# Designing a minibinder against an acyl carrier protein

A serine at the start of a helix marks this site on an acyl carrier protein from Actinomycetes. Beside it lie an aspartate and a leucine-rich surface, with a glutamate and an arginine further along.

Target sequence: MSDTDGLRKLITVAGDELGLDITPQDATVDFDQLPGWDSLHLLTLLTALERVTGRRLSLPDLLEARTIAEVFEIASARPAA

Starting binder, 78 residues: SPADEKAIRKLVKEIKKDVKKAMRKAKKAGDVLAEKKILEQAIKALERFAEKLPDDSELKSLIQILIRQYKEERAAAQ

The two are predicted to dock like this:
């Protein structure tokens, strides 16, 4: 499965869960430049991703993420054994 | 872990700031449904953070107090 298909699914989940009007082009936009984006949106996205993936995401890594695509990469990464 | 606890402390601080801002906007608009949604989203996130912390953690206790405060505020929203 290509990262593009997974990213498109992430954007669909984020739009559905957050009630946000976001597009695939927004996935690479810095959070600071997304209108209205805040920690509540990020945490709602985290909750949705943990539900979909069945994984617990690394919170330190999440804090360093600057875009939705980076959050998706964290959610897609295999956890350290 | 220490890294998880540090991350959670930072996220809780950001949640408090963003809840305060969003609640002020919702109250100014008279939008009670938005008030309840803001608080529900914050409560869910804080509950997940508390689950990651040991039962004897001071941070967990503080988060549980904040959860209780937000639940009371959600119930009072009218």
């Amino acid at each position: 499965m290509s990262d593009t298909d997974g990213l498109r699914k992430l954007i669909t989940v984020a739009g559905d869960e957050l009630g946000l009007d976001i597009t695939p082009q927004d996935a690479t936009v810095d959070f600071d430049q997304l209108p209205g984006w805040d920690s509540l949106h990020l945490l709602t996205l985290l909750t949705a991703l943990e539900r979909v993936t069945g994984r617990r995401l690394s919170l330190p890594d999440l804090l360093e993420a600057r875009t939705i695509a980076e959050v998706f990469e964290i959610a897609s990464a295999r956890p350290a054994a | 872990s220490p890294a998880d606890e540090k991350a959670i402390r930072k996220l809780v601080k950001e949640i408090k700031k963003d809840v305060k801002k969003a609640m002020r906007k919702a109250k100014k608009a008279g939008d009670v449904l938005a008030e309840k949604k803001i608080l529900e989203q914050a409560i869910k996130a804080l509950e997940r953070f508390a689950e990651k912390l040991p039962d004897d953690s001071e941070l967990k206790s503080l988060i549980q107090i904040l959860i209780r405060q937000y639940k009371e505020e959600r119930a009072a929203a009218q």

All structures and effects on binding here are computed, not measured. Each round mutates the working design, meaning the best binder so far, and is compared with it.

## The helices facing the target's leucines

Problem: Q41, on binder helix 2, only grazes target T44. What does Q41A do?

Solution: Predicted binding is about level, and the mutation is not kept. Alanine is just as marginal a neighbour of T44, suggesting that this side chain contributes little.

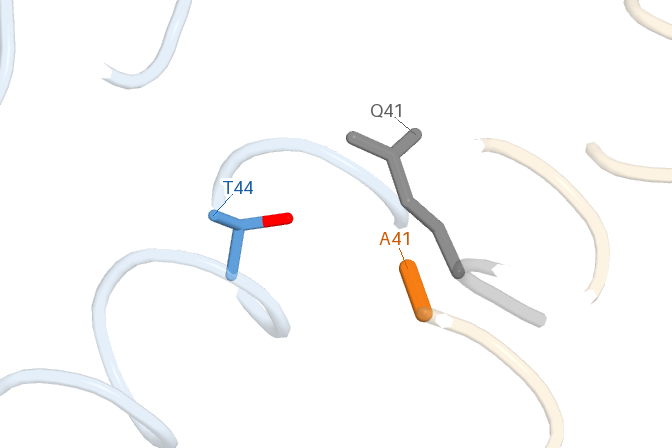
Q41A near target T44, with the old side chain gray, the new one orange and target residues blue. The close-ups each come from a single predicted structure, whose polar contacts are dashed; the discussion ignores those that don't recur across predictions.

Problem: A7, on binder helix 1, rests against target L59, P60 and L63. How does A7T fare?

Solution: It comes out behind in the prediction, so alanine stays. The variant has no reliable pose, but branched threonine may be too bulky for a spot that suits a methyl group.

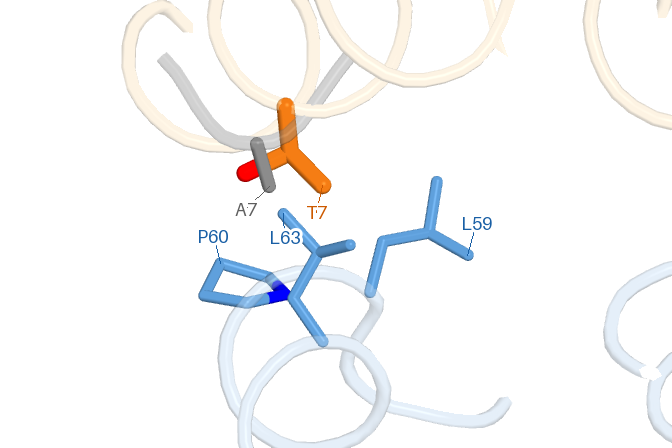
A7T beside target L59, P60 and L63.

Problem: What if A7I, at that same spot, accompanies V19L, where the helix 1 valine touches target L40?

Solution: Computed binding goes down, and both are dropped. The binder's placement is uncertain. Each mutation adds hydrophobic bulk, and this round alone cannot separate their effects.

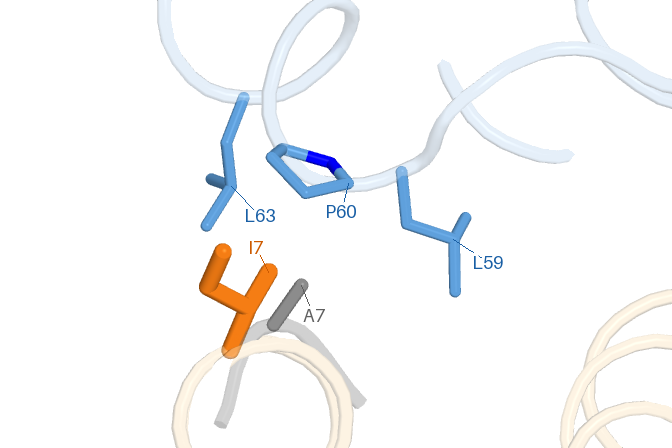
A7I with target L59, P60 and L63.

Problem: Binder A7 meets the patch around target P60, while A45 on helix 2 meets target L43. What comes of A7L with A45F?

Solution: The pair is expected to reduce affinity and is set aside. No dependable pose emerges, though either larger side chain could hold the helices away from the target.

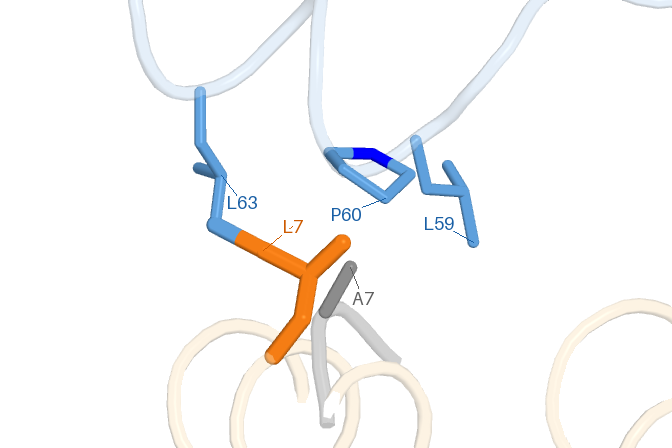
A7L facing target L59, P60 and L63.

Problem: What does V19L do alone, replacing the valine that lies against target L40?

Solution: The prediction hardly moves, so valine remains. Leucine only brushes L40, while the backbone of binder I15 gains a hydrogen bond to target S39. This points to A7I as the likelier cause of the earlier pair's loss.

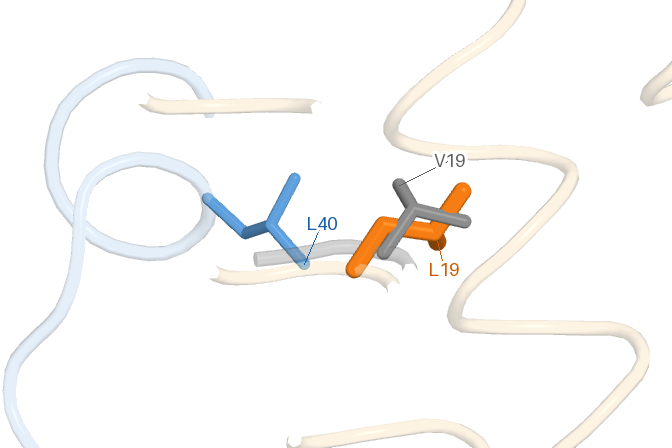
V19L next to target L40.

Problem: F49 on binder helix 2 contacts target L43 and L59, sharing L59 with binder A7. How does A7L with F49L compare?

Solution: This variant falls behind in the prediction and is discarded. Its pose is unresolved, so contacts cannot say which mutation is responsible.

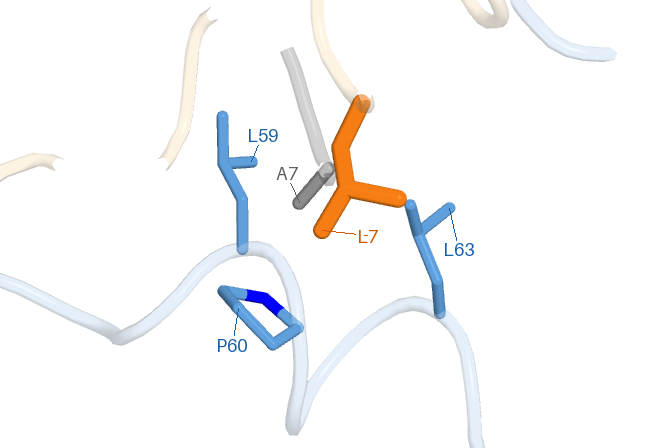
A7L shown with target L59, P60 and L63.

Problem: And A7L, by target P60, together with I15L, where the helix 1 isoleucine leans on target L43?

Solution: Affinity is expected to fall, leaving the working design unchanged. There is no trustworthy pose, but every variant that enlarges binder position 7 has lost ground, which suggests a tight space.

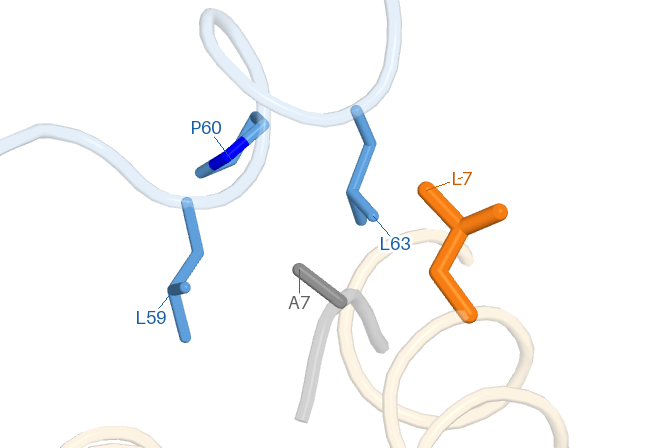
Target L59, P60 and L63 around A7L.

Problem: On binder helix 1, I8 touches target L59, and the backbone of E14 hydrogen-bonds to target S39. What follows from I8V with E14Y?

Solution: Computed binding holds roughly steady, and neither is kept. The shorter valine scarcely reaches L59, while tyrosine preserves the backbone bond. Both may be neutral, or their effects may cancel.

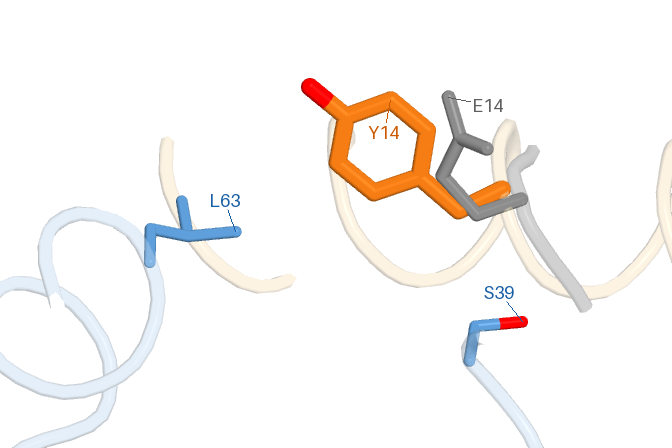
E14Y with target S39 and L63.

## Polar residues around the hydrophobic patch

Problem: R48 on binder helix 2 forms a salt bridge with target E50 but sits near the like charge of target R56. What does R48Y do?

Solution: It comes out far ahead in the prediction and enters the working design. Tyrosine lies against target L46, T47 and E50 and hydrogen-bonds to E50, while binder I15 gains contact with target L40. The ring probably improves packing and removes repulsion while retaining a polar link.

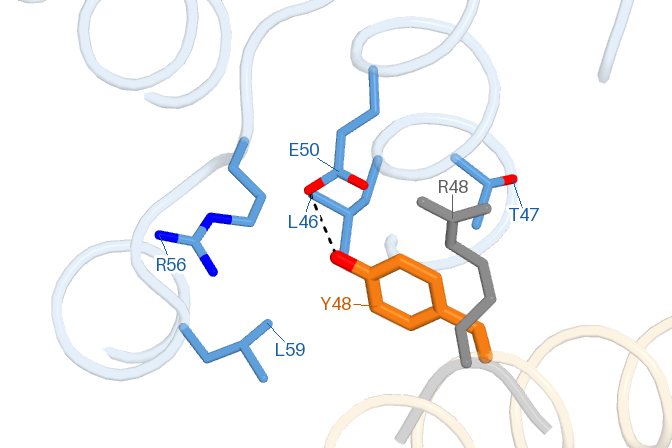
R48Y among target L46, T47, E50, R56 and L59.

Problem: D18 on binder helix 1 touches the similarly charged target D38 and hydrogen-bonds to the side chain and backbone of target S39. What about D18L?

Solution: Computed binding drops sharply, so aspartate stays. The variant cannot be placed reliably. Leucine's side chain cannot form those hydrogen bonds, which likely matter more than relief from repulsion.

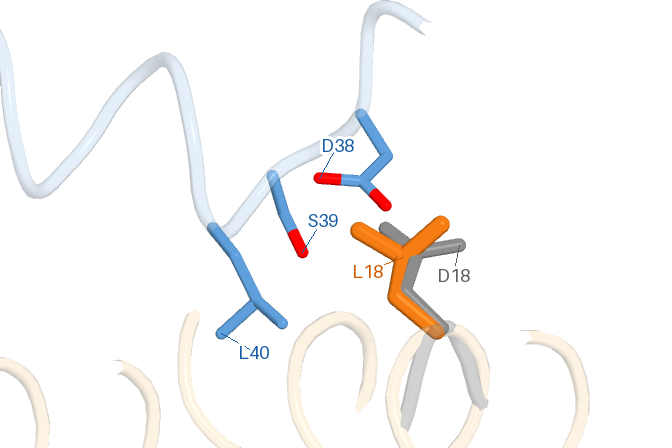
D18L laid onto the earlier design's pose, with target D38, S39 and L40.

Problem: L11 on binder helix 1 sits against target L63. How does L11R fare?

Solution: It is expected to reduce affinity greatly and is rejected. No clear pose results. Burying a charge against the target's leucines is probably costly.

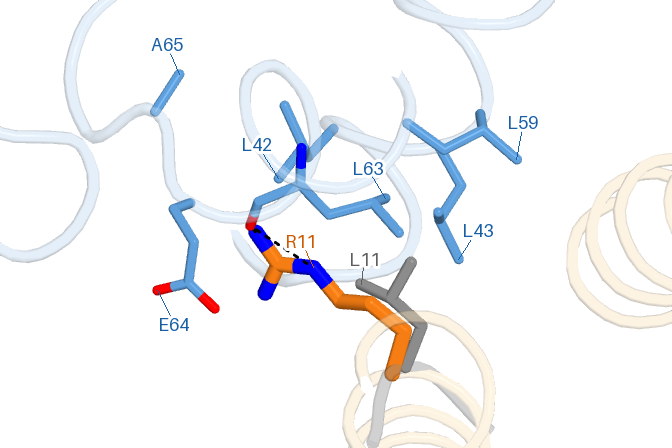
L11R with target L42, L43, L59, L63, E64 and A65.

Problem: On binder helix 2, F49 contacts target L43 and L59, and K52 also contacts L59. What happens with F49L and K52R?

Solution: Computed binding goes up, and both join the working design. Binder L49 keeps the L43 contact. R52 forms a salt bridge with target E50, hydrogen-bonds to the backbone of target L57, and touches target L59 and R56 despite the latter's like charge. Binder Y48 now reaches target L43, and the I15 backbone bonds to target S39. Arginine's reach may explain the gain, but neither mutation is tested alone.

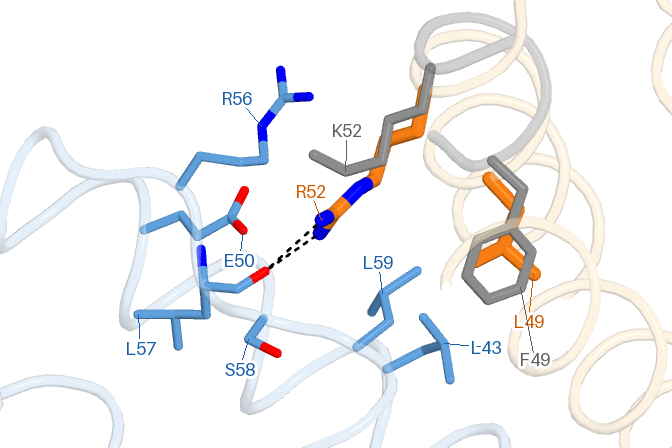
K52R and F49L with target L43, E50, R56, L57, S58 and L59.

Problem: Binder D18 bonds to target S39 beside D38, and binder L49 touches target L43. What do D18R and L49M do together?

Solution: They land far behind in the prediction and are dropped. The pose is uncertain. Although arginine could attract D38, losing aspartate's hydrogen bonds would fit both this result and D18L; L49M may also contribute.

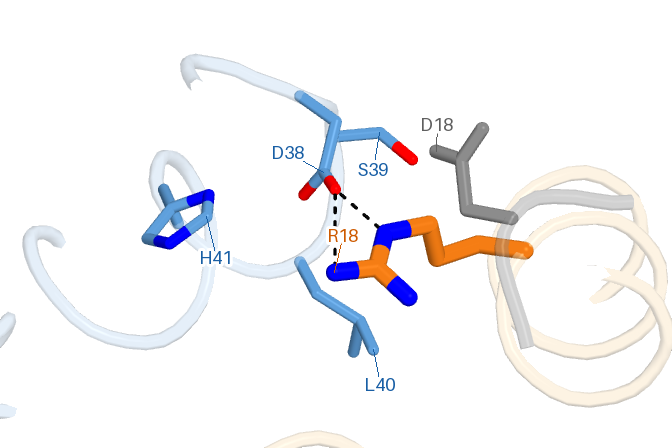
D18R near target D38, S39, L40 and H41.

Problem: Binder I15 touches target L40 and bonds to S39 through its backbone, while binder R52 engages target E50, R56, L57 and L59. How does I15E with R52E compare?

Solution: Predicted affinity declines, and neither is adopted. E15 keeps the backbone bond and meets target L43, while E52 forms a salt bridge with target R56. Binder Y48 gains contact with R56 but loses its packing against target L43 and its hydrogen bond to E50. Those losses, arginine's missing links or a charge among leucines may outweigh the new bridge.

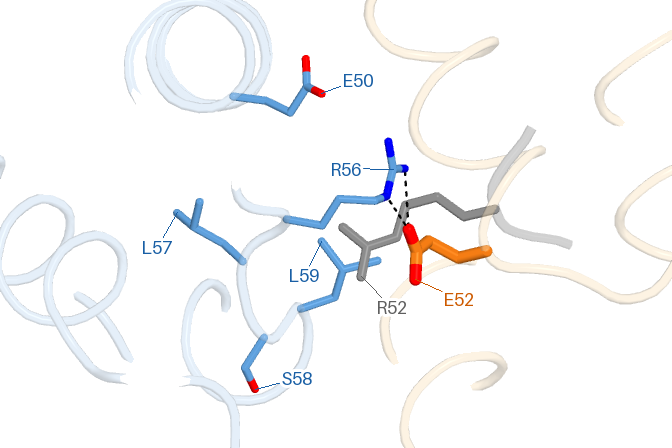
R52E with target E50, R56, L57, S58 and L59.

## The surface from target S39 to P60

Problem: Binder A7 meets target L59, P60 and L63, and binder D18 bonds to target S39. What results from A7M with D18L?

Solution: A large loss of affinity is expected, so the working design stands. No reliable pose is found. D18L alone already causes a large predicted loss, leaving methionine's share unknown.

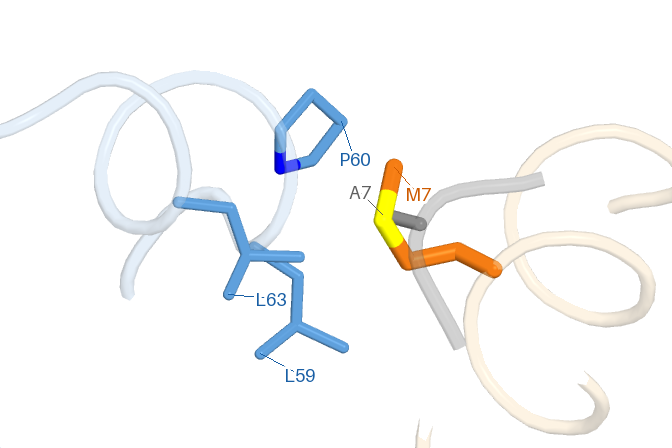
A7M beside target L59, P60 and L63.

Problem: On binder helix 1, A3 lightly brushes target P60, and the E14 backbone bonds to target S39. What about A3G with E14M?

Solution: The pair is expected to enhance affinity and is carried forward. Glycine remains at the fringe of P60, while methionine keeps the backbone bond and adds packing against S39. Binder A7 loses contact with target L63. The added packing is a plausible cause, though the mutations are not separated.

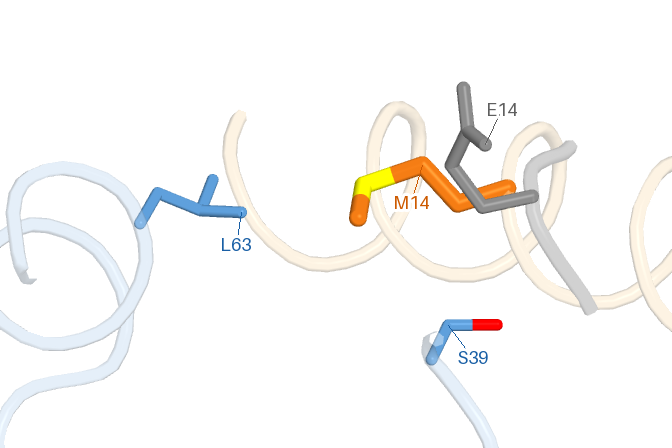
E14M with target S39 and L63.

Problem: On binder helix 2, A42 hardly reaches target L40, while Y48 covers target L43, L46, T47 and E50. What do A42M and Y48K do?

Solution: Computed binding goes down, and both are left out. Methionine still only skims L40 and lysine just grazes T47, although binder I15 gains contact with target L43. Losing tyrosine's packing and hydrogen bond is the likely, but not isolated, cause.

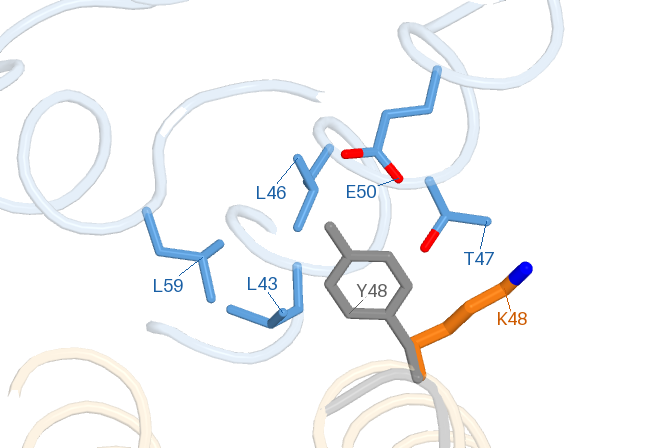
Y48K with target L43, L46, T47, E50 and L59.

## The whole interface

The best design carries A3G, E14M, R48Y, F49L and K52R. It comes out far ahead of the start in the prediction, with a confidently modelled interface.

Final sequence: SPGDEKAIRKLVKMIKKDVKKAMRKAKKAGDVLAEKKILEQAIKALEYLAERLPDDSELKSLIQILIRQYKEERAAAQ

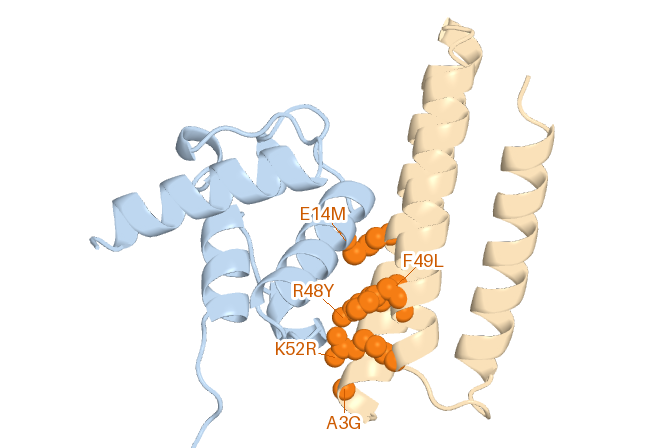
The final complex, with the target pale blue, the binder pale orange and side chains that differ from the start as orange spheres.

On binder helix 1, the predictions favor a small alanine at 7, a hydrophobic leucine at 11 against target L63, and an aspartate at 18 to hydrogen-bond with target S39. Methionine at 14 is favored in company with glycine at 3. Binder I8, I15 and V19 supply nonpolar contact with target L59 and L40.

On helix 2, they favor tyrosine at 48, which both packs and bonds with target E50. Arginine at 52, paired with leucine at 49, links target E50 to the L57 backbone, while binder A45 and L49 cover target L43.

The predictions argue against enlarging binder position 7, placing a charge at 11 or replacing the aspartate at 18. With less certainty, since those mutations come in pairs, they also discourage lysine at 48 and glutamates at 15 and 52.